# Shaping a minibinder against an NTP transferase domain

The target is an NTP transferase domain-containing protein from Acidobacteriota, and the sequence used here may be one domain of it. The site spans a helical patch, neighbouring strands and adjoining loops, mixing nonpolar side chains with some charged ones.

Target sequence: MKTGLLLLSGGSGTRMGAPKHALAHPGGGSWGGHLVRVFAAVFPDGPVQVLGDPLPDHPDLPRLEDPREGPAVALRVWARADGPDVDRWWVAACDQVRWTPQRLTEWARIGEAADPEATHWVMALHGGHLQPLGGWLPDGFRPSLITSTTRSLMGLATALPHLAIPCDGPEWVDVDTPEERAEFEGGA

Starting binder, 68 residues long: SLEESRERLRELRAELQGLIAKFLVRIEDYDGSEESRREIRDLLGQITETYQKYAAQAEEHERMAHNQ

Modelled complex:
């Protein structure tokens, strides 16, 4: 299955005091750069599309501007743009810092087994909550995203064909505060 | 009524938990065969549907409680 990375690098980072995509990762480079390297380790020929700010360690990646009106609006901007011919996109947020190549390999295997034709937004169900980000978004959903008027990411995602997959891995725990960052870095 | 809605939410949560438990057993036994793949897809379809019913009922319950 042909797979791309759609990396959401928009956001103020107000609670962190700096933009999350540019924060230093314990494994080297930026938080956004970590996700690019994890993706490339699993999908070496997969295209990467940044949506938002350029990454300091990968400044030349293809990029679309984020209007700063939330992830649902950002995905509509992406859906209107021309892009590579892939079957599905890993839709990742920079605060999902705990991804590893091993965990992404397993997630890709599960997503393909559950949705071999890329006709569903495959989402984690983690801690009783559905998570569209980190999921597998079909490229064929672009027309539906373009015509949607929903401003809520959850409202957008659940209005489309989707599958909820129970997940319990650490990769689904976001880092949103300085306290959470300290915990992440202390355990890394 | 709020009591009926509360009971419905309890039923849906219990159903969802049961489906998740079955999925966790099946994913441990997953062998890549078409049979195994079909079983996983059936469970995920049921999990997805049950979660959607629960989420819709929870939203309606909150509306009822707010309007009381």
């Amino acid at each position: 299955m042909k797979t791309g990375l759609l990396l959401l690098s928009g956001g103020s980072g107000t609670r962190m005091g700096a933009p999350k995509h540019a924060l230093a990762h314990p494994g080297g480079g930026s938080w956004g750069g970590h996700l690019v390297r994890v993706f490339a380790a699993v999908f070496p020929d997969g295209p990467v599309q940044v949506l938002g700010d350029p990454l300091p360690d990968h400044p030349d990646l293809p990029r679309l501007e984020d209007p700063r009106e939330g992830p649902a609006v950002a995905l509509r901007v992406w859906a209107r743009a021309d892009g590579p011919d892939v079957d599905r996109w890993w839709v990742a947020a920079c605060d999902q810092v705990r991804w590893t190549p091993q965990r992404l390999t397993e997630w890709a295997r599960i997503g393909e087994a559950a949705d071999p034709e890329a006709t569903h937004w495959v989402m984690a169900l983690h801690g009783g909550h559905l998570q569209p980000l980190g999921g597998w978004l079909p490229d064929g959903f672009r027309p539906s995203l373009i015509t949607s008027t929903t401003r809520s990411l959850m409202g957008l995602a659940t209005a489309l064909p989707h599958l909820a997959i129970p997940c319990d891995g650490p990769e689904w725990v976001d880092v949103d505060t300085p306290e959470e960052r300290a915990e992440f870095e202390g355990g890394a | 009524s709020l009591e009926e809605s509360r009971e419905r939410l309890r039923e849906l949560r219990a159903e969802l938990q049961g489906l998740i438990a079955k999925f966790l057993v099946r994913i441990e036994d997953y062998d890549g065969s078409e049979e195994s793949r079909r079983e996983i897809r059936d469970l995920l379809g049921q999990i997805t549907e049950t979660y959607q019913k629960y989420a819709a009922q929870a939203e309606e319950h909150e509306r009822m409680a707010h309007n009381q």

Every structure and outcome here is a computed prediction, and none has been tested in the laboratory. Each round makes one or two swaps in the baseline, meaning the best design so far. Swaps are always in the binder, and target residues are identified as such.

## The binder's loop and second helix

Round 1. Would Y30->N + D42->E help or hurt the interaction with the target?

Prediction: Hurt, so the baseline stays. Y30, in the loop between the binder's helices, rests against target A113, whereas the smaller, polar asparagine finds no lasting partner. Position 42, on the second helix, has none before or after. Elsewhere, L16 gains contact with target L125 and F23 loses target I165. Losing the ring is a plausible cause, though the swaps are not tested separately.

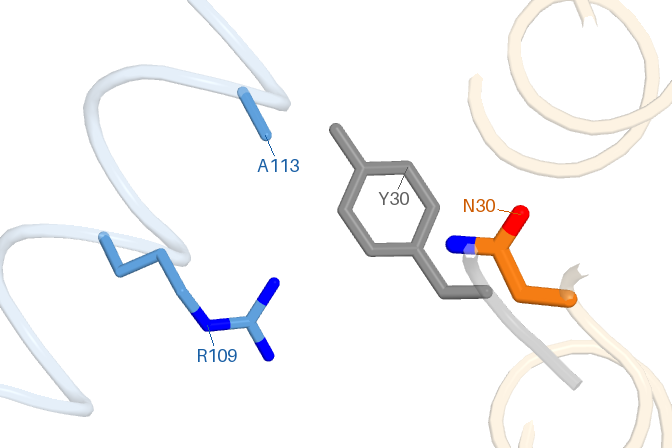
Y30->N beside target R109 and A113, with the old side chain gray, the new one orange and target residues blue. The close-ups each come from a single predicted structure, whose polar contacts are dashed; the text goes by what most predictions agree on, which may be fewer bonds.

Round 2. What consequence does Y30->F + L44->F have for binding?

Prediction: Binding becomes much weaker, and the pair is dropped. In the baseline, Y30 meets target A113, while L44 on the second helix lies against target A114 and I165. The variant cannot be placed reliably, so its contacts are unknown. A bulky ring at 44 may crowd the interface, but the lost hydroxyl at 30 could also matter.

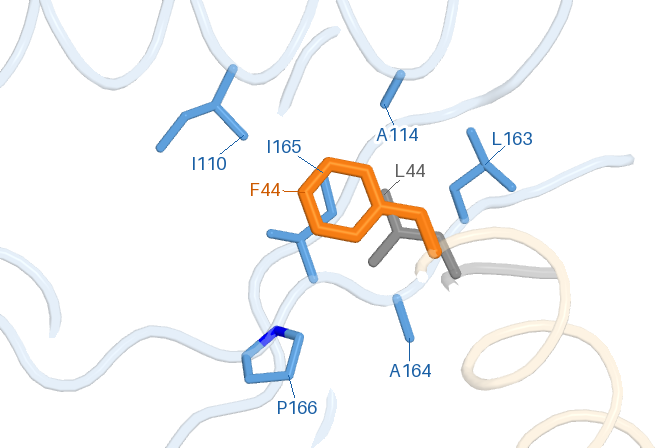
L44->F with target I110, A114 and L163 through P166.

Round 3. Should we worry that R41->V + L44->M might wreck binding?

Prediction: Yes, binding is expected to worsen greatly, and neither swap is kept. Both original residues touch target A114 from the second helix, and L44 also reaches target I165. No dependable arrangement emerges for the variant. Valine lacks arginine's reach and charge and suits a helix less well, while methionine is longer than leucine. Either swap could be responsible.

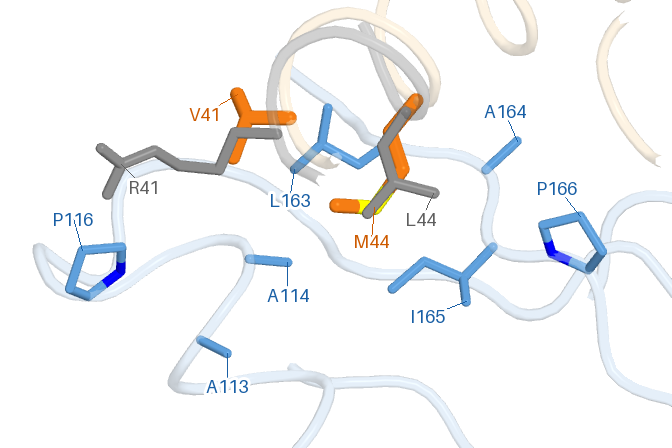
R41->V + L44->M with target A113, A114, P116 and L163 through P166.

## Beside the target's leucine pair

Round 4. Does Y51->V improve, impair or maintain binding?

Prediction: It likely impairs it, leaving the baseline unchanged. Y51, farther along the second helix, sits against target L125 and L130. With valine, the binder's placement becomes uncertain. A nonpolar residue might seem a natural partner for two leucines, but this short, branched one probably cannot cover them as a ring does.

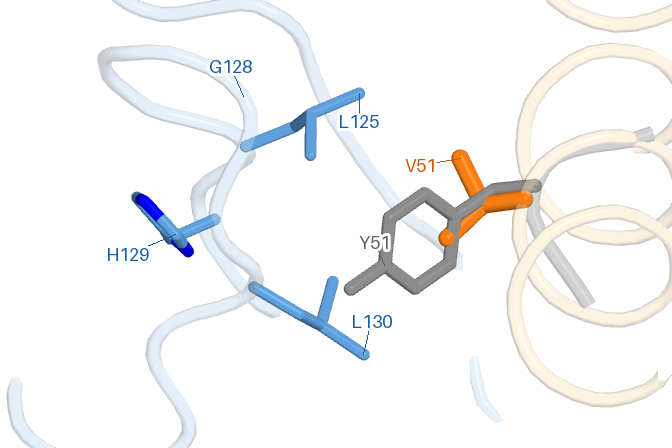
Y51->V laid onto the earlier design's pose, near target L125, G128, H129 and L130.

Round 5. Would the Y51->H variant outcompete the baseline for the target?

Prediction: Yes, plausibly it would, and H51 joins the baseline. Histidine touches target L125 and L130 just as tyrosine does, so the partners alone do not explain the gain. Taken with the valine result, it suggests that this spot suits a flat ring, and that a compact one fits more comfortably.

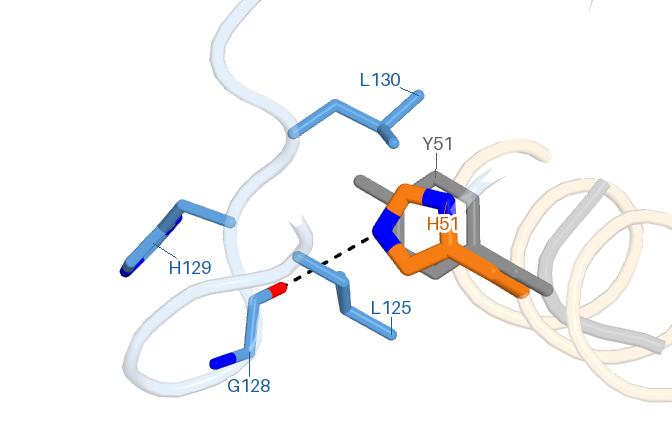
Y51->H near target L125, G128, H129 and L130.

## Along the target strand leading to P166

Round 6. Would F23->Y hurt how this binder sticks to the target?

Prediction: No, it should actually help, and Y23 is carried forward. Both rings reach from the first helix to target P166, and aromatic faces generally pair well with proline. The added hydroxyl makes no identified hydrogen bond to the target, so the source of the improvement is unclear.

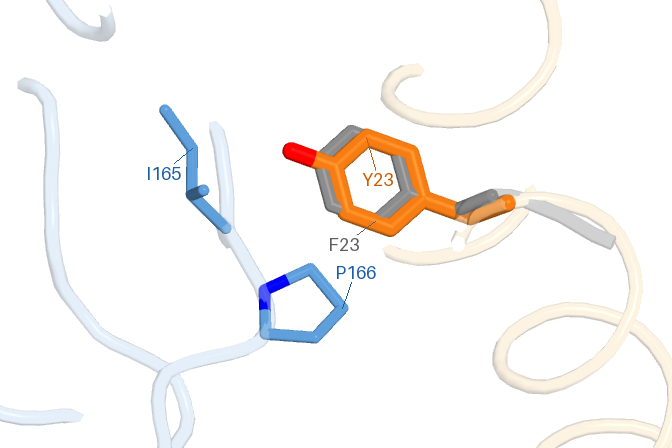
F23->Y beside target I165 and P166.

Round 7. Would L44->A + T50->V strengthen or weaken the interaction?

Prediction: Strengthen, and both second-helix swaps are kept. In this baseline L44 leans on target I165, whereas alanine only grazes target L163, A164 and I165. Position 50 makes no sustained contact either way. Meanwhile, I27 now meets target I110, and Y30 and R37 recover the contacts with target A113 that they have in the starting design.

A small residue at 44 may let the surrounding helices settle against the target. That would fit the losses with phenylalanine and methionine there, but every swap at 44 comes with a second change, and V50 may contribute here.

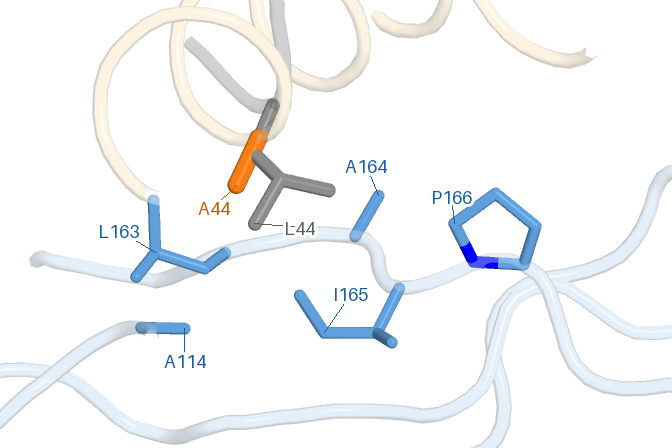
L44->A with target A114 and L163 through P166.

Round 8. What does Y23->P + T48->S do to binding?

Prediction: It becomes far weaker, so the baseline stands. Y23 now covers target I165 and P166. T48, on the second helix, nestles against target H162 and L163 and hydrogen bonds to the backbone of target A164. The variant has no trustworthy bound position. Proline removes the aromatic ring and may distort the first helix, while serine keeps a hydroxyl but loses threonine's methyl group. We cannot divide the blame between them.

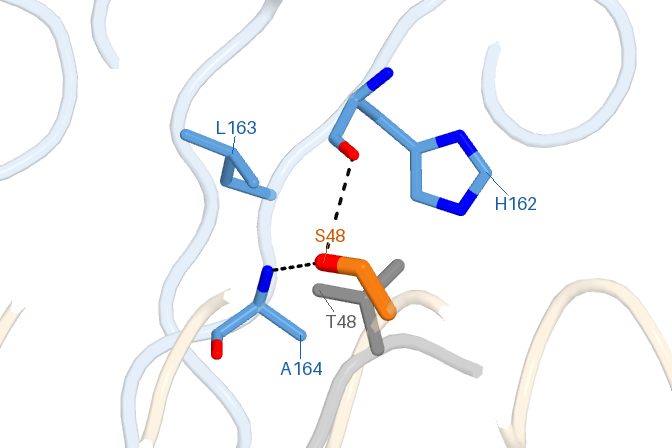
T48->S beside target H162, L163 and A164.

## The target's helix end and neighbouring strand

Round 9. Is there reason to fear that R41->M spoils binding?

Prediction: Yes, binding should worsen sharply, and arginine stays. Both side chains lie against target A114 and P116, so the contacts leave the loss unexplained. Methionine preserves much of the length but removes the positive charge, which may matter near the target's acidic D115.

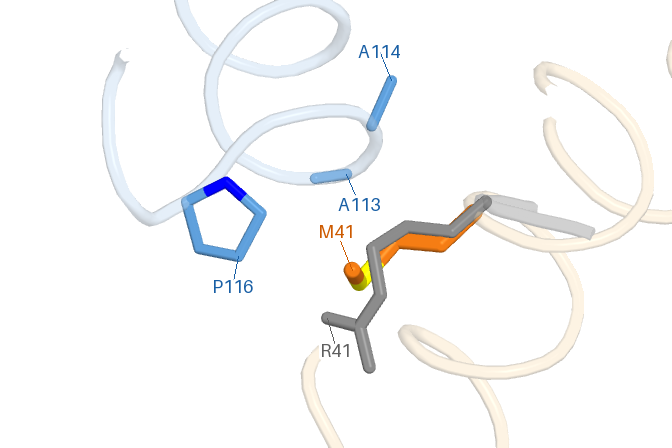
R41->M beside target A113, A114 and P116.

Round 10. What is your estimate for I20->M: improved, impaired or maintained binding?

Prediction: Likely impaired, so I20 remains. Either residue contacts target P166 from the first helix, and no lost partner accounts for the result. Perhaps branched isoleucine offers a firmer surface than flexible methionine, which has more freedom to give up on binding.

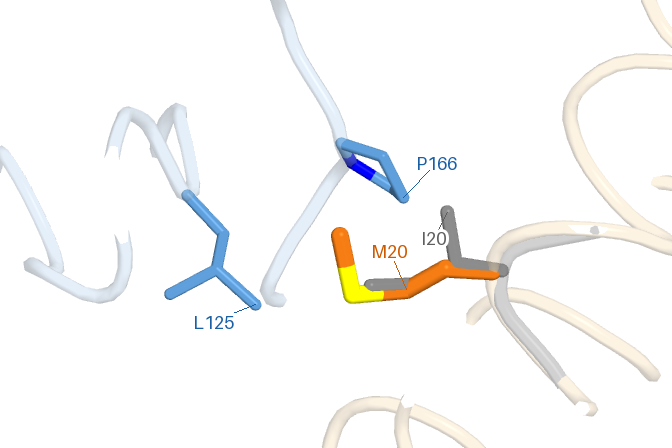
I20->M near target L125 and P166.

Round 11. Would a binder carrying Y23->K beat the baseline to the target?

Prediction: No, plausibly it would lose by a wide margin, and the swap is discarded. Tyrosine lies across target I165 and P166, while the lysine variant cannot be positioned with confidence. A flexible, charged chain is probably a poor substitute for a broad ring on this nonpolar patch.

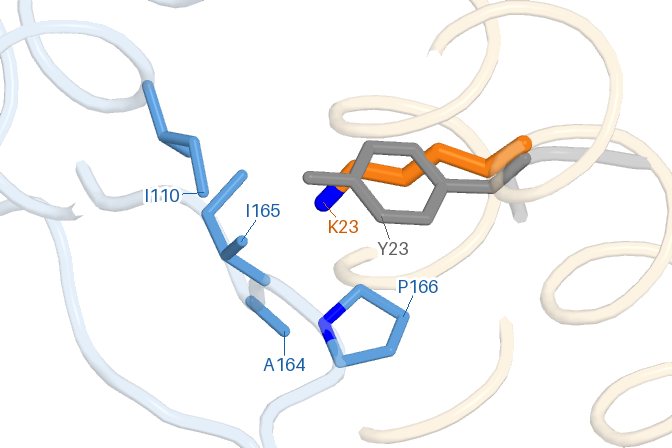
Y23->K laid onto the earlier design's pose, near target I110, A164, I165 and P166.

## The rim and centre of the interface

Round 12. Would L24->H + G45->I loosen the binder's hold?

Prediction: No, it should tighten it, and both swaps enter the baseline. On the first helix, L24 has no regular partner, while histidine brushes target P166 and D168. On the second, position 45 only skims target L163 before and after. The clearer change is at R41, which gives up target P116 and gains a hydrogen bond to the backbone of target A114 and a salt bridge with target D115. Replacing flexible glycine may steady the helix carrying R41, though neither swap can claim the gain alone.

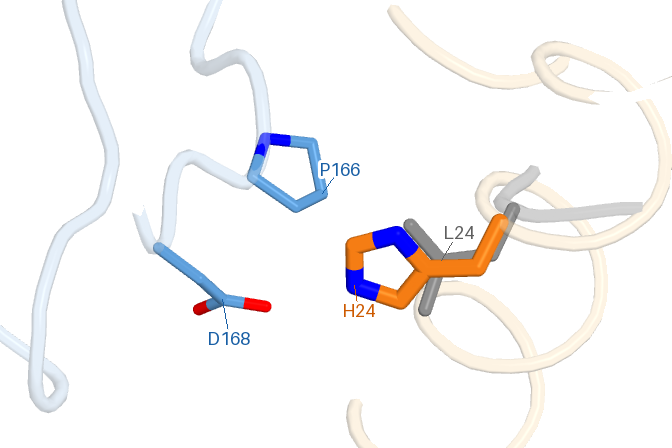
L24->H beside target P166 and D168.

Round 13. Does H24->L + R37->I help the interaction or hurt it?

Prediction: It hurts, and the pair is set aside. Returning to leucine removes the light touch on target P166 and D168. R37, on the second helix, rests on target A113 and P116, but the shorter isoleucine scarcely reaches the alanine. R41 also loses its hydrogen bond and salt bridge, suggesting that these depend on how other residues seat the binder.

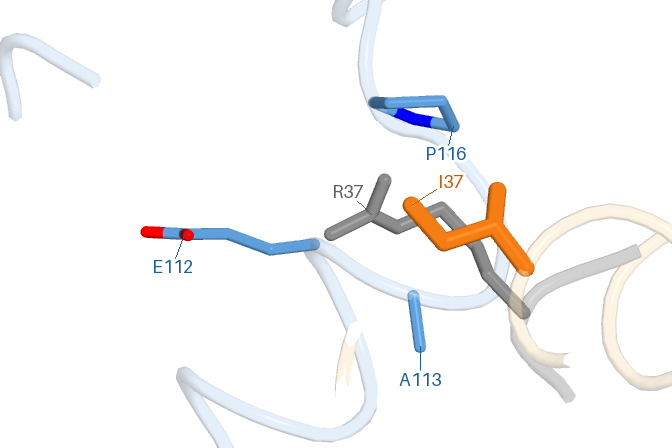
R37->I near target E112, A113 and P116.

Round 14. How does binding respond to I27->L + I45->G?

Prediction: It becomes weaker, so both isoleucines stay. Position 27, on the first helix, still meets target I110, and position 45 still grazes target L163. Yet Y23 loses target I165, and R41 trades its hydrogen bond and salt bridge for contact with target P116. This reversal at R41 fits an indirect role for I45, although the altered branching at 27 may matter too.

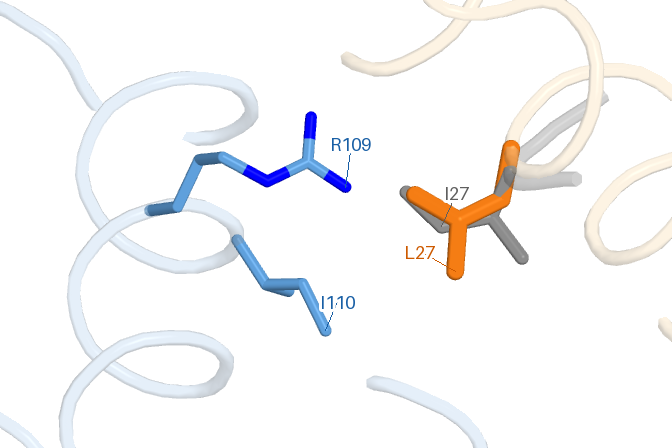
I27->L beside target R109 and I110.

Round 15. Should Y23->D + I47->F make us nervous about binding?

Prediction: Yes, binding is expected to fall steeply, and the baseline holds. I47, on the second helix, touches target A164 and P166, and phenylalanine adds target L125. However, D23 loses tyrosine's contacts with target I165 and P166, and the binder shifts. R13 and L16 now meet target P166, and R13 forms a salt bridge with target D168, while I20, I27 and Y30 part from target P166, I110 and A113, respectively. The new contacts apparently do not compensate. A charge replacing the ring at 23 echoes the lysine result, but extra bulk at 47 could also drive the shift.

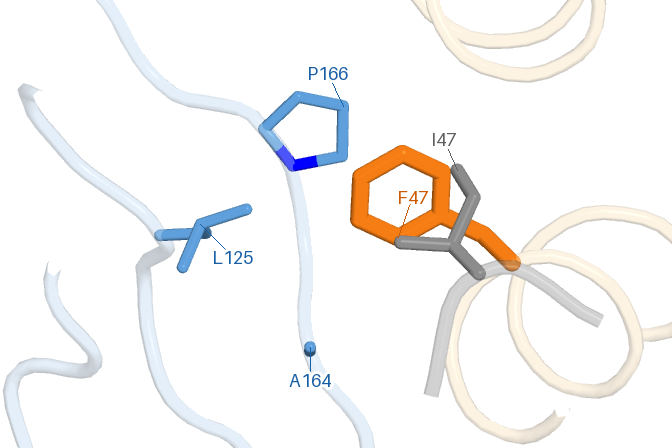
I47->F near target L125, A164 and P166.

## The whole interface

The best design is the one from round 12, carrying F23->Y + L24->H + L44->A + G45->I + T50->V + Y51->H. It is predicted to bind far better than the start, and its interface is modelled with confidence.

Final sequence: SLEESRERLRELRAELQGLIAKYHVRIEDYDGSEESRREIRDLAIQITEVHQKYAAQAEEHERMAHNQ

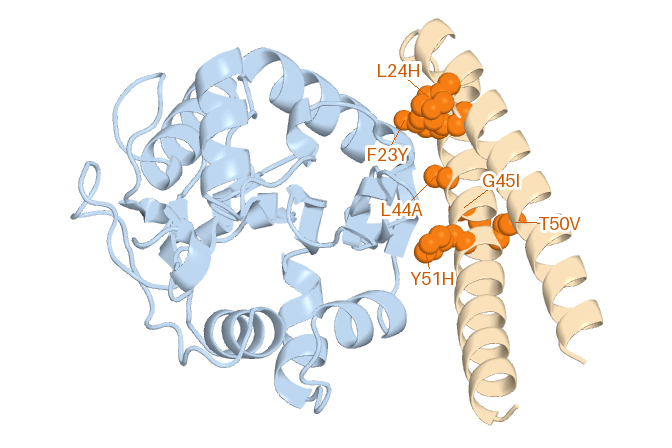
The final complex, with the target pale blue, the binder pale orange and side chains that differ from the start as orange spheres.

What does this target want? Along its strands, the predictions favor an aromatic ring at binder position 23, preferably tyrosine, over target I165 and P166, with branched, nonpolar I20 and I47 sharing that proline. They favor a compact ring, H51, against target L125 and L130. T48 supplies packing and a backbone hydrogen bond, though neither it nor I47 is tested alone.

At the target's helix end, the predictions favor long, positive R41, which engages target A114 and D115. I27 covers target I110, while Y30, R37 and I40 gather around target A113. Small A44, along with H24 and I45, appears to support this arrangement with little direct contact, although that evidence comes from paired swaps.

The predictions argue against charge or proline at 23, methionine at 20, an uncharged residue at 41, valine at 51 and, more tentatively, bulk at 44 or glycine at 45. Overall, they favor a binder that sits on the target's helix and strands together.